The target is an antirestriction protein from a tailed bacteriophage (Caudoviricetes). Its binding site spans several strands and their neighboring loops.

Target sequence: MTPFIINQHNCYFYLTNELVEMMQGQELTNCRCFDNFDDFYAAVHEIYPAIESVEELYGSYIELYYDDELDKAVVEHSFLNAVFDIETLAEDISNYTADDE

Starting antibody Fv: VH: EVQLVESGGGLVQPGGSLRLSCAASGFTLGSSRIHWVRQAPGKGLEWVAYINVASGYTSYADSVKGRFTISADTSKNTAYLQMNSLRAEDTAVYYCAREGYSERRGLDYWGQGTLVTVSS VL: DIQMTQSPSSLSASVGDRVTITCRASQSEYPKYAWYQQKPGKAPKLLIYSASYLQSGVPSRFSGSRSGTDFTLTISSLQPEDFATYYCQQRDILSPERTFGQGTKVEIK

Numbering runs sequentially along each chain. All structures and shifts in binding were computed, not measured.

Initially, heavy-chain Arg33 and Arg105 and light-chain Arg91 formed salt bridges with target Glu76, while heavy-chain Ser102 met the target's strand residues Glu63 and Tyr65. The light chain also covered target Asp67 through Leu70, Val74, Asn81 and Val83. Each variant was built on the best design so far, called the template.

## Variant 1

Under heavy-chain Tyr101Arg + Ser102Arg + light-chain Tyr33His, predicted affinity fell sharply. In CDR-H3, Ser102 had hydrogen-bonded to target Glu63 and Tyr65, while neither replaced tyrosine had a steady contact. The variant could not be placed reliably, so its contacts could not explain the loss.

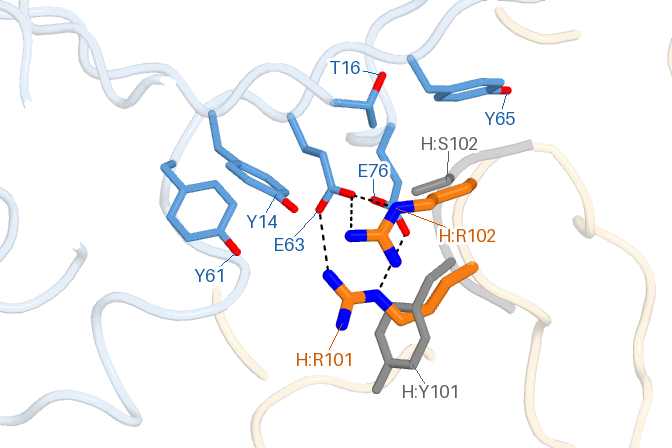
Heavy-chain Tyr101Arg + Ser102Arg near target Glu63, Tyr65 and Glu76, with old side chains gray, new ones orange and target residues blue. Only one of the repeated predictions is pictured each time, with dashes for its possible hydrogen bonds; the text counts only contacts that most of the models share.

## Variant 2

Heavy-chain Ser31Pro + Ala54Ser + Tyr57Phe underperformed the template in predicted binding. In CDR-H2, Ala54 had rested against target Gly59, and Tyr57 against target Phe79. Proline may have constrained CDR-H1, but the new binding geometry was uncertain.

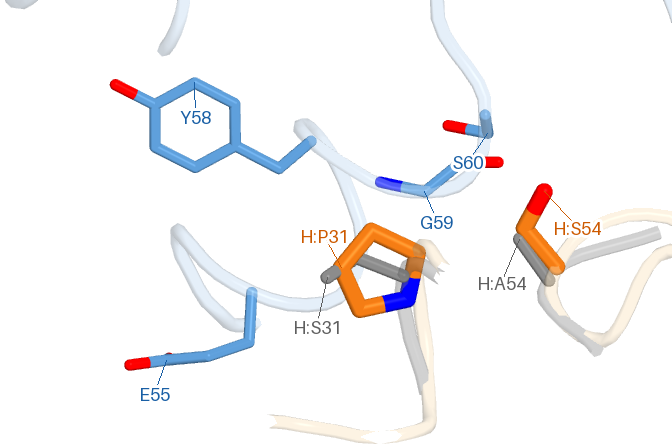
Heavy-chain Ser31Pro + Ala54Ser, overlaid on the template's pose, near target Glu55, Tyr58 and Gly59.

## Variant 3

Relative to the template, heavy-chain Ser55Ile + Arg105Lys + light-chain Tyr30Gly was predicted to strongly disfavor complex formation. No dependable pose emerged. Glycine removed the ring that had covered target Leu70 and Val83, and lysine may have reproduced arginine's pairing with target Glu76 poorly.

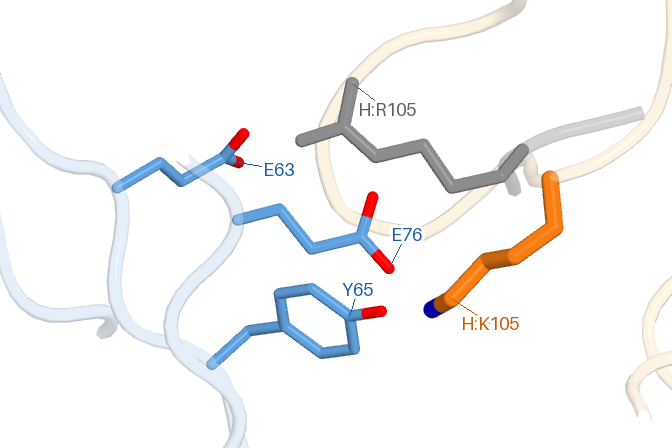
Heavy-chain Arg105Lys, overlaid on the template's pose, near target Glu63, Tyr65 and Glu76.

## Variant 4

With heavy-chain Tyr57Asp + light-chain Ser50Leu + Leu94Ile, the modelled binder gripped the target far worse. Aspartate put a charge where an aromatic ring had met target Phe79, and isoleucine reshaped the side chain beside target Asn81. Either could have cost packing, though the variant's placement was unresolved.

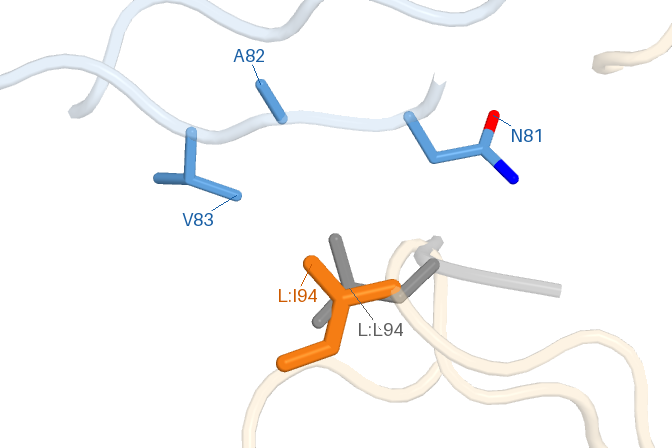
Light-chain Leu94Ile beside target Asn81, Ala82 and Val83.

## Variant 5

Per the model, heavy-chain Tyr57Arg + Ser102Asp + light-chain Ile93Thr probably impaired recognition severely. Aspartate may have repelled target Glu63, the serine's former partner, while threonine offered less nonpolar surface to target Val74. Without a trustworthy pose, both ideas remained inferences.

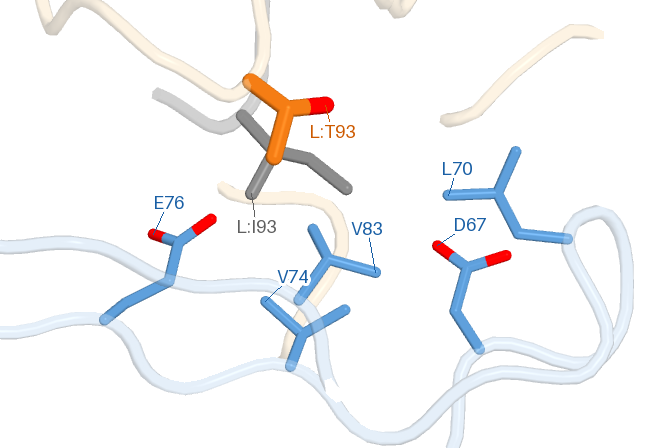
Light-chain Ile93Thr, overlaid on the template's pose, near target Leu70, Val74 and Val83.

## Variant 6

Under light-chain Tyr53Asp + Ile93Leu + Ser95Thr, computed affinity went down. Light-chain Tyr53 had hydrogen-bonded to target Asp68, so an aspartate there plausibly brought repulsion. Leucine might also have fitted target Val74 differently, but the new contacts could not be established.

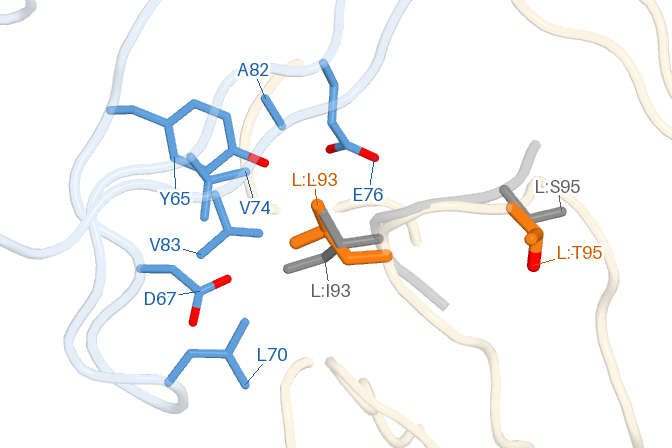
Light-chain Ile93Leu + Ser95Thr near target Leu70, Val74 and Val83.

## Variant 7

Heavy-chain Ser31His + Asn52Tyr + light-chain Leu94Ile fell far short of the template in predicted binding. Heavy-chain Asn52 had sat against target Ser78, where tyrosine may have been too bulky, although the pose was unclear. Light-chain Leu94Ile had now accompanied two large losses without being tested alone.

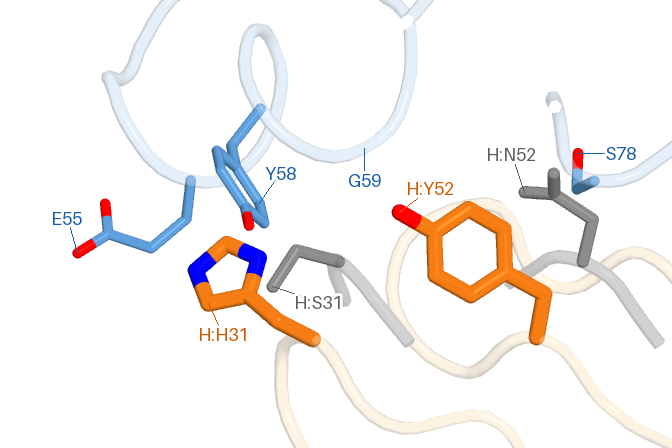
Heavy-chain Ser31His + Asn52Tyr near target Glu55, Gly59 and Ser78.

## Variant 8

Compared with the template, heavy-chain Glu99Asp + Ser102Glu + light-chain Arg91Tyr seemed to disfavor the modelled complex. The changes kept an acid at heavy-chain 99, previously close to target Glu76, removed an arginine paired with that glutamate, and added an acid where serine had met target Glu63. Repulsion was a reasonable explanation, with no reliable structure to confirm it.

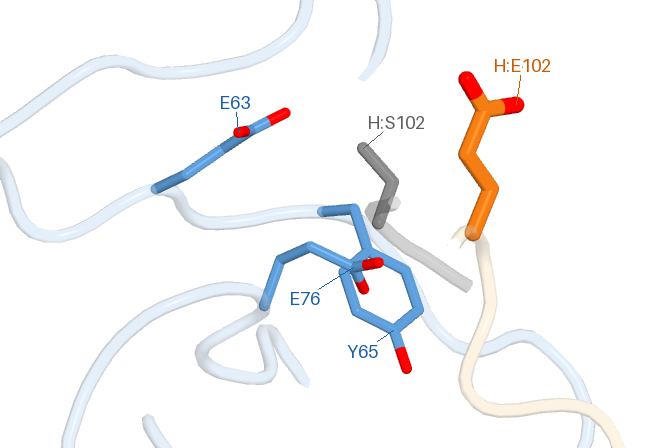
Heavy-chain Ser102Glu near target Glu63, Tyr65 and Glu76.

## Variant 9

With heavy-chain Tyr101Arg + Ser102Arg + light-chain Arg91Trp, the binder was predicted to grip the target far better, and it became the template. Heavy-chain Arg101 formed salt bridges with target Glu63 and Glu76, where tyrosine had made no lasting contact. Heavy-chain Arg102 paired with target Glu63, lay against Thr16 and Tyr65, and made backbone hydrogen bonds to Tyr65 and Glu76.

Light-chain Trp91 gave up the bridge to target Glu76 and found no steady partner. The unfavorable approach of heavy-chain Glu99 to that glutamate also disappeared. Variant 1 had carried the same two arginines, so context mattered: removing light-chain Arg91 perhaps eased crowding of positive charges, but the variants also differed at light-chain 33.

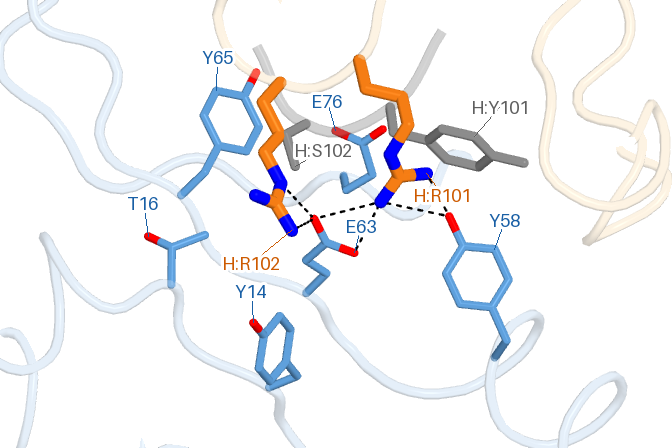
Heavy-chain Tyr101Arg + Ser102Arg near target Thr16, Glu63, Tyr65 and Glu76.

## Variant 10

According to the model, heavy-chain Arg33Tyr + Asn52Leu + Arg102Tyr probably weakened recognition greatly. The tyrosines hydrogen-bonded to target Glu76 and Glu63 in place of the arginines' salt bridges, and leucine met target Glu76 and His77 instead of Ser78. Heavy-chain Arg105 also let go of target Tyr65 and Val75. Neutral contacts apparently could not make up for lost charge pairing.

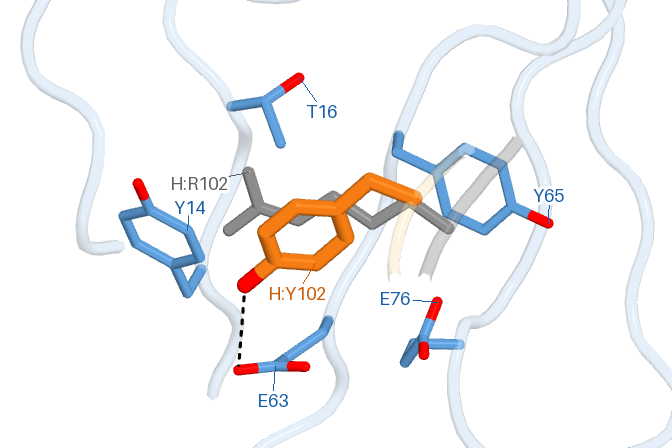
Heavy-chain Arg102Tyr near target Thr16, Glu63, Tyr65 and Glu76.

## Variant 11

Under heavy-chain Ser31Arg + light-chain Ser50Arg + Ala51Trp, expected affinity dropped. Heavy-chain Arg31 settled against target Tyr58. Light-chain Arg50 traded serine's contact with target Glu69 for a salt bridge to Asp68, and light-chain Trp51 hydrogen-bonded to target Glu69. These gains may have been outweighed by lost hydrogen bonds from light-chain Tyr53 to target Asp68 and from heavy-chain Arg105 to the backbone of target Glu76.

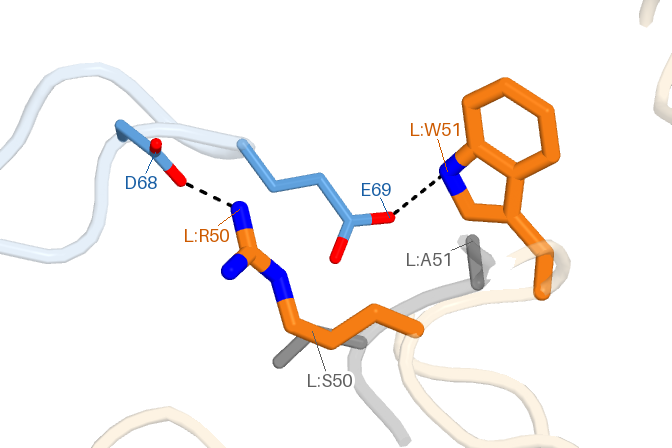
Light-chain Ser50Arg + Ala51Trp beside target Asp68 and Glu69.

## Variant 12

Heavy-chain Tyr57Gln + Arg105Gly + light-chain Ala51Gln trailed the template badly in computed binding. Heavy-chain Gln57 lost the contact with target Phe79, and glycine abandoned target Tyr65, Val75 and Glu76. Although light-chain Gln51 reached target Glu69, the pose shifted and heavy-chain Arg33, Arg101 and Arg102 lost salt bridges, suggesting that the damage spread beyond the changed positions.

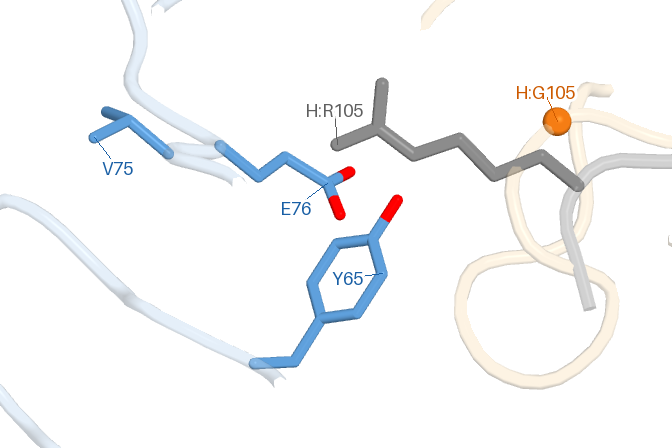
Heavy-chain Arg105Gly near target Tyr65, Val75 and Glu76.

## Variant 13

Relative to the template, light-chain Tyr33His + Ser52Arg + Tyr53Lys was predicted to favor complex formation, and all three changes were carried forward. In CDR-L1, His33 made side-chain and backbone hydrogen bonds to target Glu69, which tyrosine had only grazed. In CDR-L2, Lys53 replaced a hydrogen bond to target Asp68 with a salt bridge, while Arg52 had no stable partner.

Closer pairing with this acidic loop probably offset heavy-chain Arg105 losing its contacts with target Tyr65 and its bridge to Glu76. No single change could be credited.

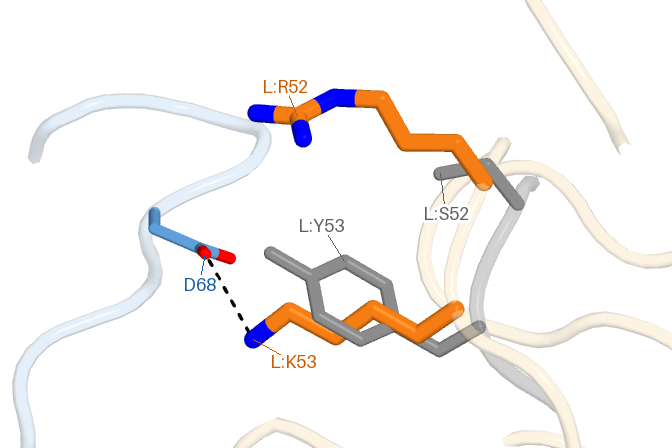
Light-chain Ser52Arg + Tyr53Lys near target Asp68.

## Variant 14

With heavy-chain Arg102His + light-chain Tyr30Phe + Leu94Tyr, the binder's computed grip was far weaker. Both light-chain positions kept their packing, and the new tyrosine added a hydrogen bond to the backbone of target Val83. Histidine, shorter than arginine and usually neutral, lost target Thr16 and reduced the Glu63 salt bridge to a hydrogen bond, making it the likeliest cause.

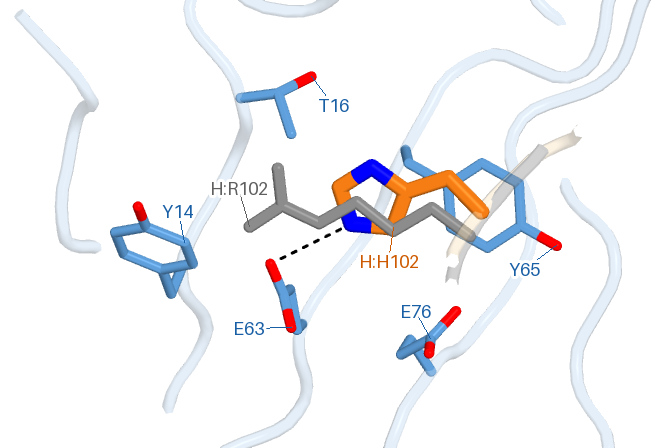
Heavy-chain Arg102His near target Thr16, Glu63, Tyr65 and Glu76.

## Variant 15

Per the model, heavy-chain Arg101Trp + light-chain Ser50Arg + Ile93Leu probably impaired recognition by a wide margin. Tryptophan leaned against target Glu76 but forfeited the bridges to Glu63 and Glu76. Light-chain Leu93 still touched target Leu70 and Val74, and light-chain Arg50 gained a bridge to target Asp68, so the missing CDR-H3 charge seemed the main cost.

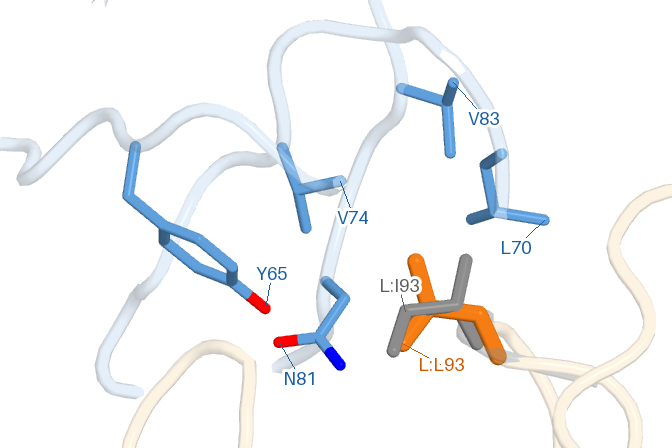
Light-chain Ile93Leu near target Leu70, Val74 and Val83.

## Variant 16

Under light-chain Pro31Arg + His33Lys + Ser50Asn, predicted affinity declined. Light-chain Lys33 kept the backbone hydrogen bond to target Glu69 and formed a salt bridge with it, while the other two positions still only brushed the target. The contacts did not explain the decline, though losing proline may have loosened CDR-L1.

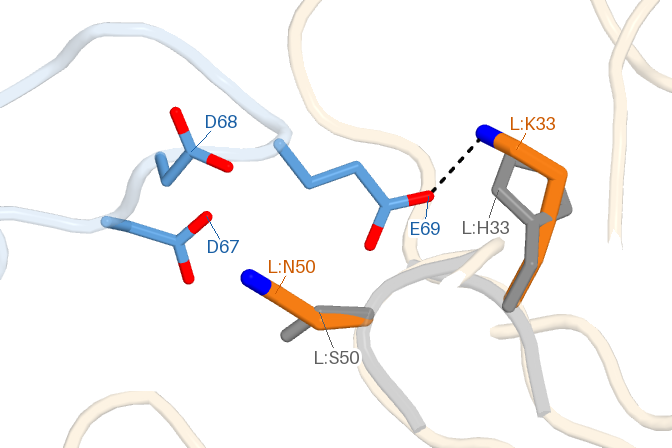
Light-chain His33Lys + Ser50Asn near target Asp67, Asp68 and Glu69.

## Variant 17

Light-chain Lys32Arg + Ser50Asp + Ala51Ile greatly underperformed the template in modelled binding. Light-chain Lys32 had bridged target Asp67 and Glu69; arginine kept Asp67 and reached Tyr65 but lost Glu69. The new aspartate sat close to target Asp67 and Asp68, probably repelling them. The pose shifted, separating light-chain His33 from target Glu69 and breaking the bridge from heavy-chain Arg101 to target Glu76.

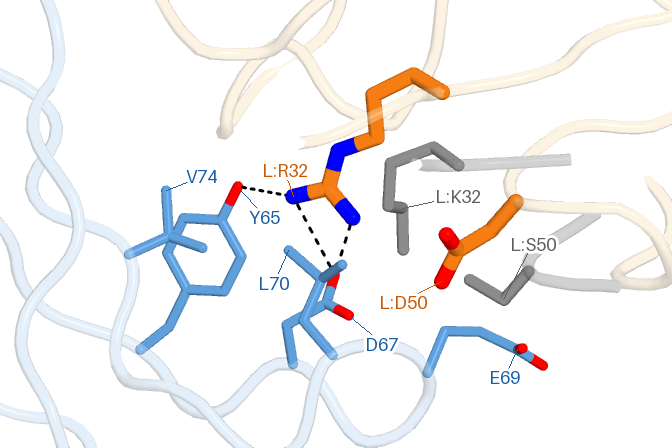
Light-chain Lys32Arg + Ser50Asp near target Tyr65, Asp67 and Glu69.

## The final design

Variant 13 was the best overall, carrying heavy-chain Tyr101Arg + Ser102Arg and light-chain Tyr33His + Ser52Arg + Tyr53Lys + Arg91Trp. Its predicted binding was far better than the starting design's, with moderate confidence in the modelled interface.

Final sequence: VH: EVQLVESGGGLVQPGGSLRLSCAASGFTLGSSRIHWVRQAPGKGLEWVAYINVASGYTSYADSVKGRFTISADTSKNTAYLQMNSLRAEDTAVYYCAREGRRERRGLDYWGQGTLVTVSS VL: DIQMTQSPSSLSASVGDRVTITCRASQSEYPKHAWYQQKPGKAPKLLIYSARKLQSGVPSRFSGSRSGTDFTLTISSLQPEDFATYYCQQWDILSPERTFGQGTKVEIK

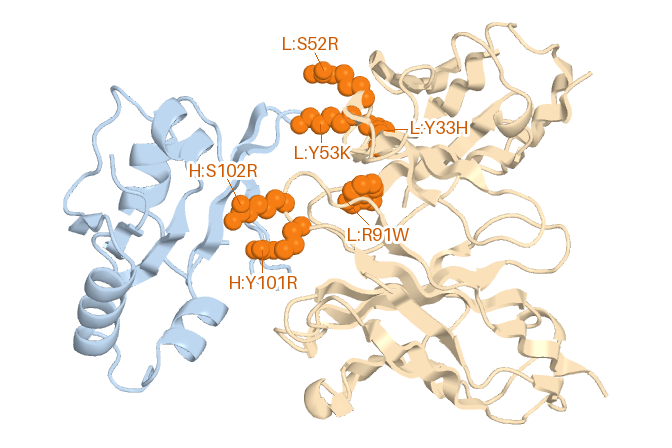
The whole final complex, with the target pale blue, the binder pale orange and side chains that differ from the start as orange spheres.

The predictions favored well-placed positive charge against two acidic patches. At target Glu63 and Glu76, they preferred arginines at heavy-chain 33, 101 and 102, in a design with tryptophan at light-chain 91. Along target Asp67 to Glu69, they preferred light-chain Lys32 and Lys53 with a hydrogen-bonding His33. Around these, the favored designs kept packing from light-chain Tyr30, Ile93 and Leu94 over target Leu70, Val74 and Val83, and a compact heavy-chain Asn52 beside target Ser78.

The predictions argued against acids at heavy-chain 102 or light-chain 50 and 53, against exchanging the central arginines for rings, and against replacing heavy-chain Tyr57 or Arg105. Extra salt bridges were not enough, as variants with light-chain Arg50 or Lys33 showed. Because every change came with others, these preferences applied to combinations more firmly than to any single residue.